# Binding a strand edge on 8-oxo-dGTP diphosphatase with a nanobody

An exposed β-strand poses a two-part chemical problem. Its backbone needs precisely aligned hydrogen-bond partners, while the side chains around it need complementary shapes. The site here was such a strand and a neighbouring helix on 8-oxo-dGTP diphosphatase from Bacteroidota. All the structures below, and every gain or loss in binding, were computed rather than measured.

Target sequence: MKHYKVVAAVIEHEGAVLCTQKGEHNYPYLSYKYEFPGGKVEHGERDEDALIREIDEELALCIRVNRKIAVVNHQYPDFMITLTAFHCNSTSREVTLVEHLHAVWLPKEKLKTLAWAAADQPILQYL

Starting nanobody: QVQLQESGGGLVQPGGSLRLSCAASGTTYIIETMGWYRQAPGKERELVASITKEGTTVYAESVEGRFTISRDNVKNTLYLQMNSLKPEDTAMYYCRDFDSDSWGQGTQVTVSS

Numbering runs sequentially along each chain, without an antibody scheme. In the starting model, the binder's Thr57, Tyr59 and Glu61 paired backbone to backbone with the target's Asn73, Val71 and Ile69. The binder's Leu47 and Val58 met the target's helix at Tyr126.

## CDR2 along the target strand

T56S+Y59N seemingly had far lower predicted affinity than the starting design. The binder's Thr56 had rested against the target's His74 and hydrogen-bonded to it, while Tyr59 paired with the target's Val71. The candidate could not be placed reliably on the target, and the loss could not be assigned to either mutation.

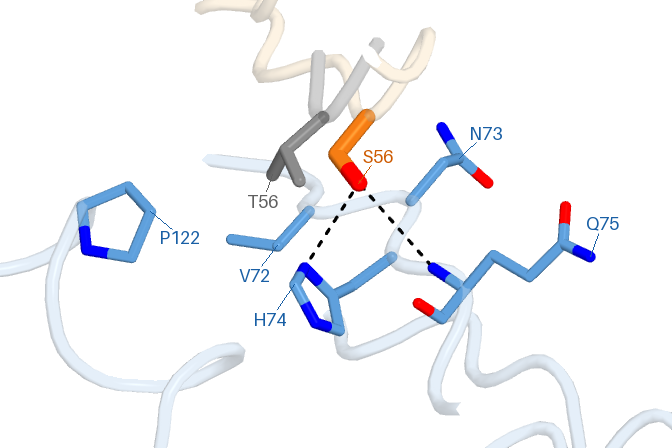
T56S near the target's Asn73, His74 and Pro122, with the old side chain gray, the new one orange and target residues blue. Here and below, any dashes link polar atoms that lie close in one sampled model; the discussion ignores those that don't recur across predictions.

S50A+T57K likely made a much looser binder than the starting design. In CDR2, Lys57 kept the backbone pairing with the target's Asn73 but lacked threonine's additional hydrogen bond to it. Ala50 lost serine's faint contact with the target's Gln125 and Tyr126. Glu61 no longer paired with the target's Ile69, and a backbone bond to Tyr126 shifted from Val58 to Ala60. The strand pairing may have frayed, through either mutation or both.

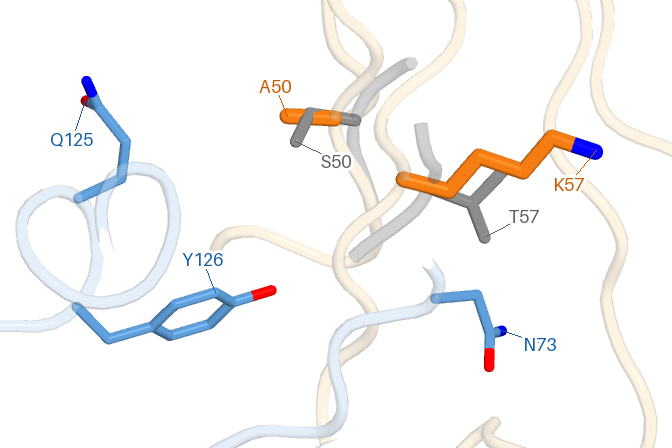
S50A+T57K with the target's Asn73, Gln125 and Tyr126.

## CDR1 and the side facing the helix

Introducing T28I+I30N gave tighter predicted binding, and this candidate became the current lead. Neither CDR1 position made lasting contact with the target before or after, so the contacts did not explain the gain.

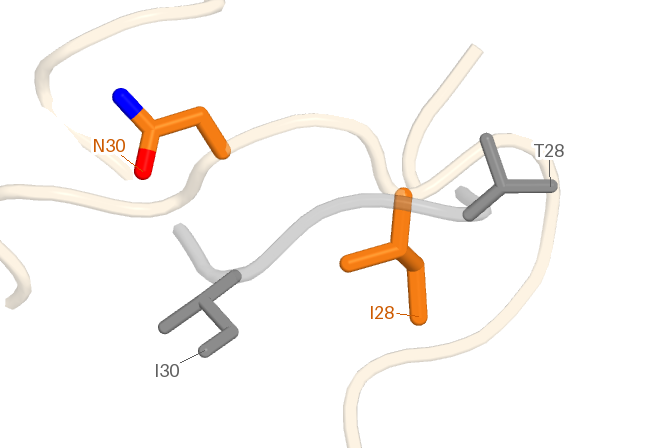
T28I+I30N, with no target residue close enough to draw.

The S50P candidate was predicted to bind much worse than the current lead. The binder's Ser50 had only brushed the target's Tyr126, yet proline left no dependable model of the complex. Proline lacks a backbone NH and may have distorted the strand leading into CDR2.

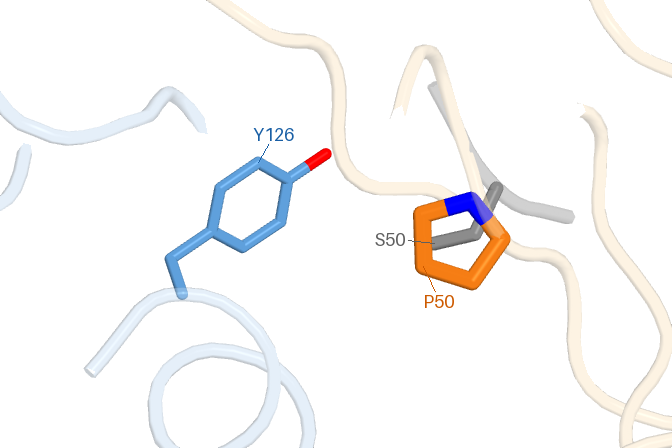
S50P beside the target's Tyr126.

Relative to the current lead, V58K+R96T made the modelled interaction far weaker. The binder's Val58 had nestled among the target's Val72, Pro122 and Tyr126, while Arg96 in CDR3 only grazed Gln125. No convincing bound arrangement emerged. A charge in that greasy patch was a plausible cause, although neither mutation was tested alone.

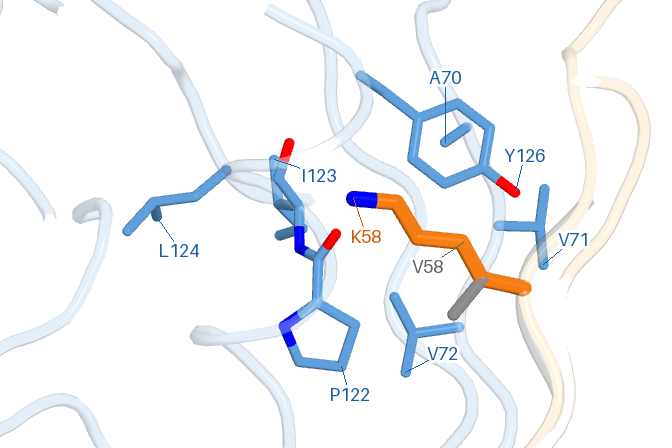
V58K laid onto the earlier design's pose, near the target's Ala70, Val72, Pro122, Ile123 and Tyr126.

The computed affinity of S50W+R96E fell far below that of the current lead. The binder's Ser50 and Arg96 had lightly touched the target's Tyr126 and Gln125, respectively, and the candidate's placement was uncertain. The bulky indole, the charge reversal or both could have been responsible.

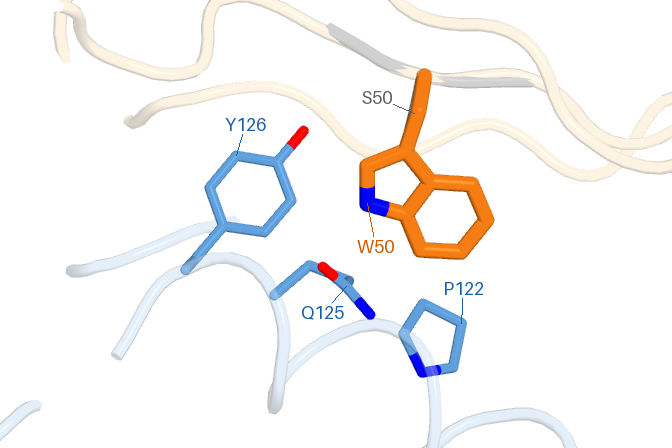
S50W laid onto the earlier design's pose, beside the target's Pro122, Gln125 and Tyr126.

T33S likely made a tighter binder, and it joined T28I+I30N in the current lead. It removed a methyl group from a CDR1 residue that had no persistent target contact in either form, so any benefit was presumably indirect.

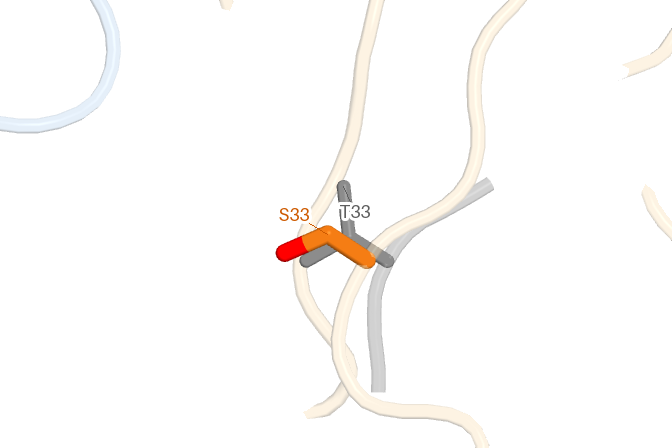
T33S, with no target residue within drawing range.

With V58P, predicted binding became much looser. The binder's Val58 had supplied nonpolar contact with the target's Val72, Pro122 and Tyr126, plus a backbone hydrogen bond to Tyr126. The proline candidate had no trustworthy pose. Although also nonpolar, proline restricts the backbone and probably could not hold the shape needed between two strand-pairing residues.

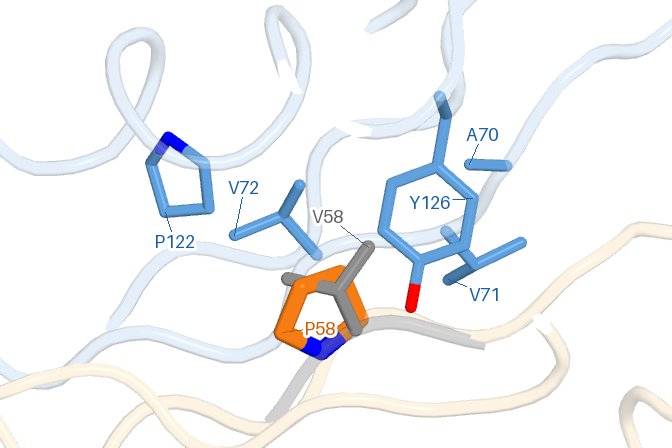
V58P laid onto the earlier design's pose, among the target's Ala70, Val72, Pro122 and Tyr126.

The F98Y candidate was expected to bind worse than the current lead. The binder's Phe98, in CDR3, lay against the target's Gln125, and tyrosine kept that contact while adding a hydrogen bond. Ser50, which in this lead hydrogen-bonded to the target's Tyr126, switched to Gln125, and Val58's backbone bond to Tyr126 passed to Ala60. The new bonds apparently did not repay the rearrangement.

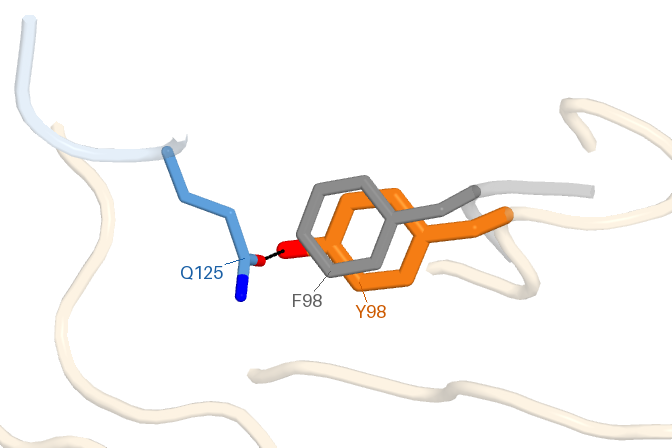
F98Y against the target's Gln125.

## The strand pairing and the CDR loops

Y59W made the predicted interaction much weaker than the current lead's. The binder's Tyr59 had paired with the target's Val71 through backbone atoms that tryptophan also has, yet the complex could no longer be modelled reliably. The side chain seemed to matter too, perhaps by supporting the local conformation.

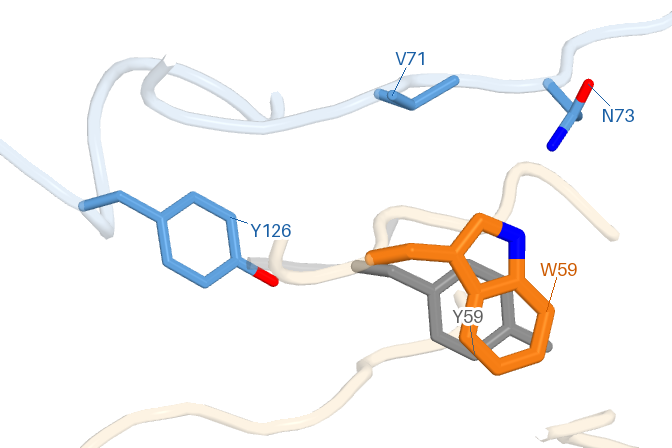
Y59W near the target's Val71, Asn73 and Tyr126.

T56I+T57S seemingly had far lower affinity in the predictions. The two CDR2 threonines had hydrogen-bonded to the target's His74 and Asn73, respectively, and the candidate found no well-defined pose. Isoleucine removed a hydroxyl, while serine removed the β-branching that favors an extended strand. Either could have mattered.

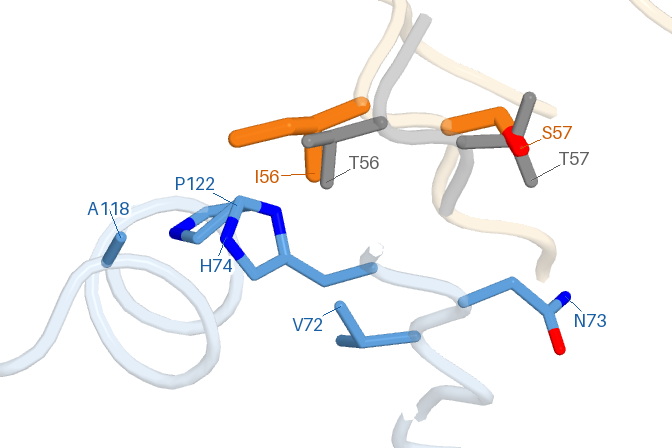
T56I+T57S beside the target's Val72, Asn73 and His74.

M34L+K53S likely made a far looser binder than the current lead. Neither position 34 in CDR1 nor position 53 in CDR2 held a sustained contact with the target before or after, leaving the loss unexplained.

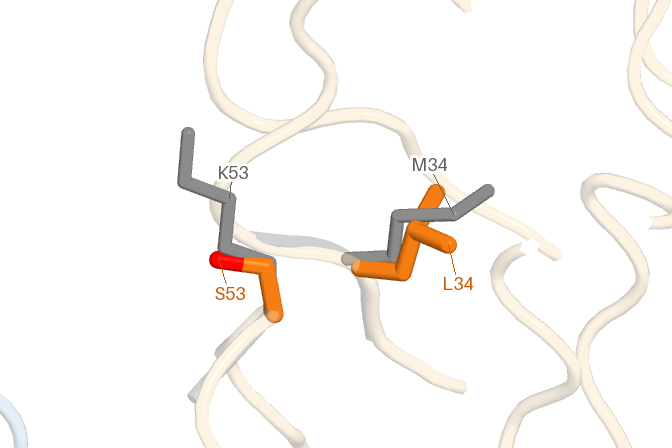
M34L+K53S, with no target residue near enough to show.

Introducing Y59P gave much looser predicted binding. The binder's Tyr59 had been paired with the target's Val71, and no credible complex formed with proline. Losing both the aromatic ring and the backbone NH probably disrupted the middle of the paired strand.

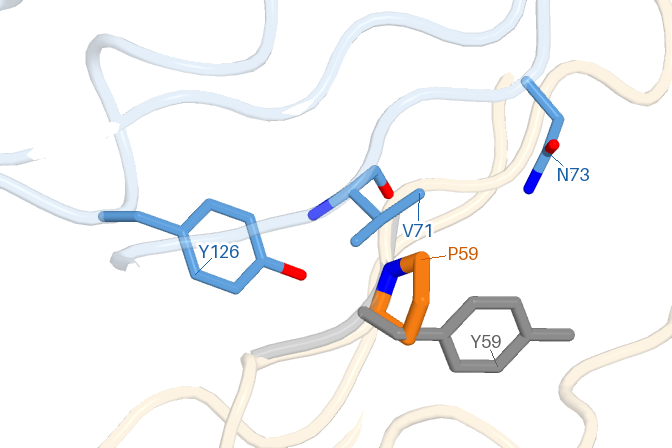
Y59P laid onto the earlier design's pose, near the target's Val71, Asn73 and Tyr126.

The T56S candidate, this time without Y59N, was predicted to bind far worse than the current lead. Serine retained a hydroxyl that could in principle reach the target's His74, but the binder's position became uncertain. Threonine's methyl group may have helped it sit against His74 or oriented the hydroxyl.

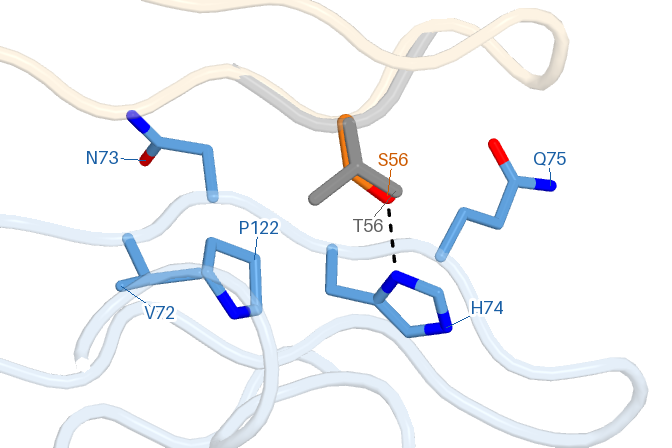
T56S near the target's Val72, Asn73, His74 and Gln75.

Relative to the current lead, Y59G made the computed interaction far weaker. The binder's Gly59 still paired with the target's Val71, and Glu64 gained a salt bridge to the target's Lys68, but Thr57 lost its additional hydrogen bond to Asn73. Together with the tryptophan and proline results, this suggested that tyrosine steadied the strand in a way that backbone pairing alone could not.

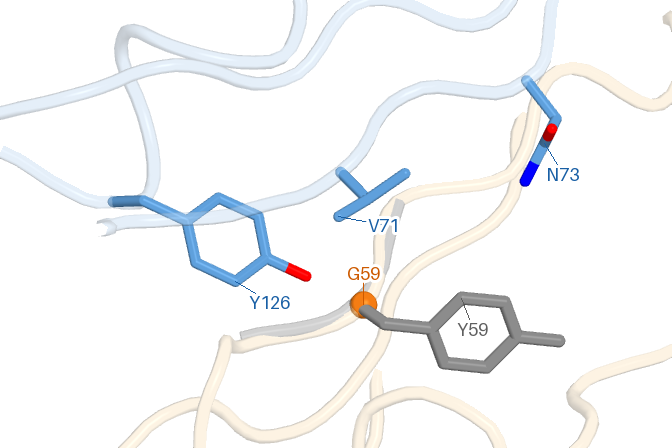
Y59G with the target's Val71, Asn73 and Tyr126.

## CDR2 between the target's strand and helix

The predicted affinity of T56F was far below the current lead's. A large ring with no hydroxyl replaced the threonine that had bonded to the target's His74, and no reliable pose remained. With serine also disfavored, the position seemed to need threonine's particular combination of compact branching and polarity.

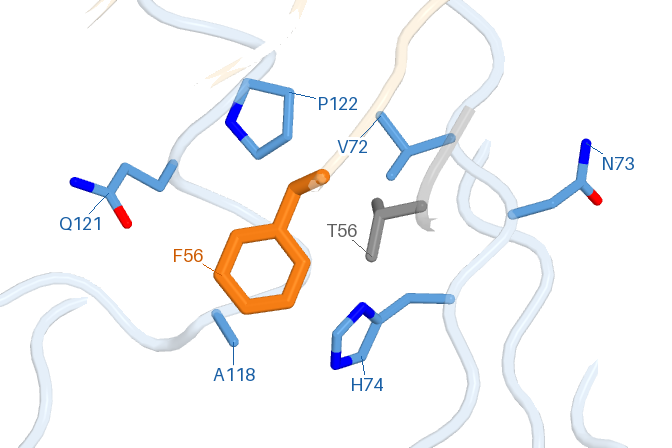
T56F among the target's His74, Ala118, Gln121 and Pro122.

V58L likely made a tighter binder, and it became the current lead. The binder's Leu58 kept valine's contacts with the target's Val72, Pro122 and Tyr126 and also reached Ala70 and Ile123. Glu61 gained close contact with the target's Ile69. Meanwhile, the hydrogen bonds from positions 50 and 58 to Tyr126 disappeared, as did Ala60's contact with it. Filling the nonpolar hollow between strand and helix apparently outweighed those losses.

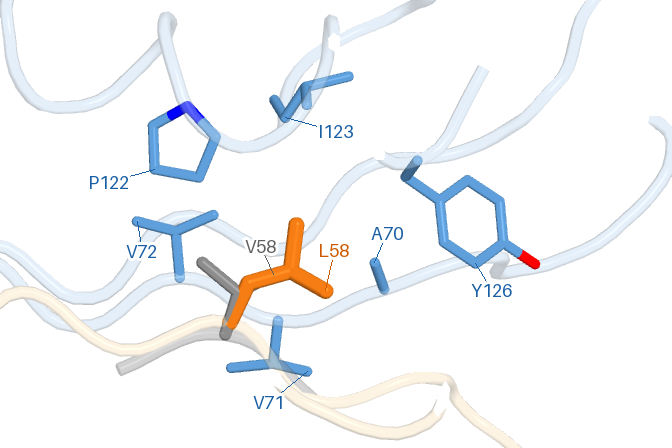
V58L among the target's Ala70, Val72, Pro122, Ile123 and Tyr126.

## The resulting interface

The best design carried T28I+I30N+T33S+V58L. It was predicted to bind far better than the starting nanobody, with a well-defined modelled interface.

Final sequence: QVQLQESGGGLVQPGGSLRLSCAASGTIYNIESMGWYRQAPGKERELVASITKEGTTLYAESVEGRFTISRDNVKNTLYLQMNSLKPEDTAMYYCRDFDSDSWGQGTQVTVSS

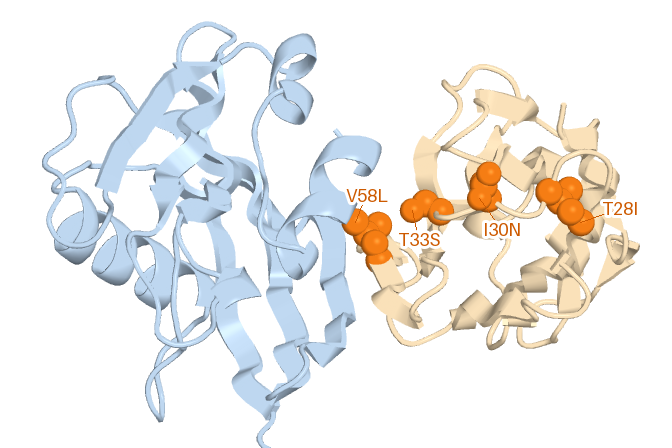
The whole final complex, with the target pale blue, the binder pale orange and the side chains that differ from the start as orange spheres.

## What this target wants

The predictions favored an extended binder strand, with positions 57, 59 and 61 paired to the target's Asn73, Val71 and Ile69. Tyrosine was preferred at 59 even though its bond to the target ran through the backbone. Threonine was preferred at 56, against the target's His74. Keeping Thr57 looked prudent, although it was only ever mutated alongside another residue.

At binder position 58, the models favored a nonpolar side chain long enough to reach the target's Ala70 and Ile123, with leucine the best tried. Around that core, the binder's Leu47 met the target's Gln125 and Tyr126, and Phe98 met Gln125. Glu61 lay against the target's Lys68 and Ile69, and Glu64 against Val71. The CDR1 mutations were favored without any direct contact to account for them.

The predictions argued against proline at 50, 58 or 59, serine or phenylalanine at 56, glycine or tryptophan at 59, and tyrosine at 98. Lysine at 58 was suspect but never isolated. Extra polar contacts did not guarantee better predicted binding, and the models favored keeping the strand pairing intact while filling the hydrophobic space beside it.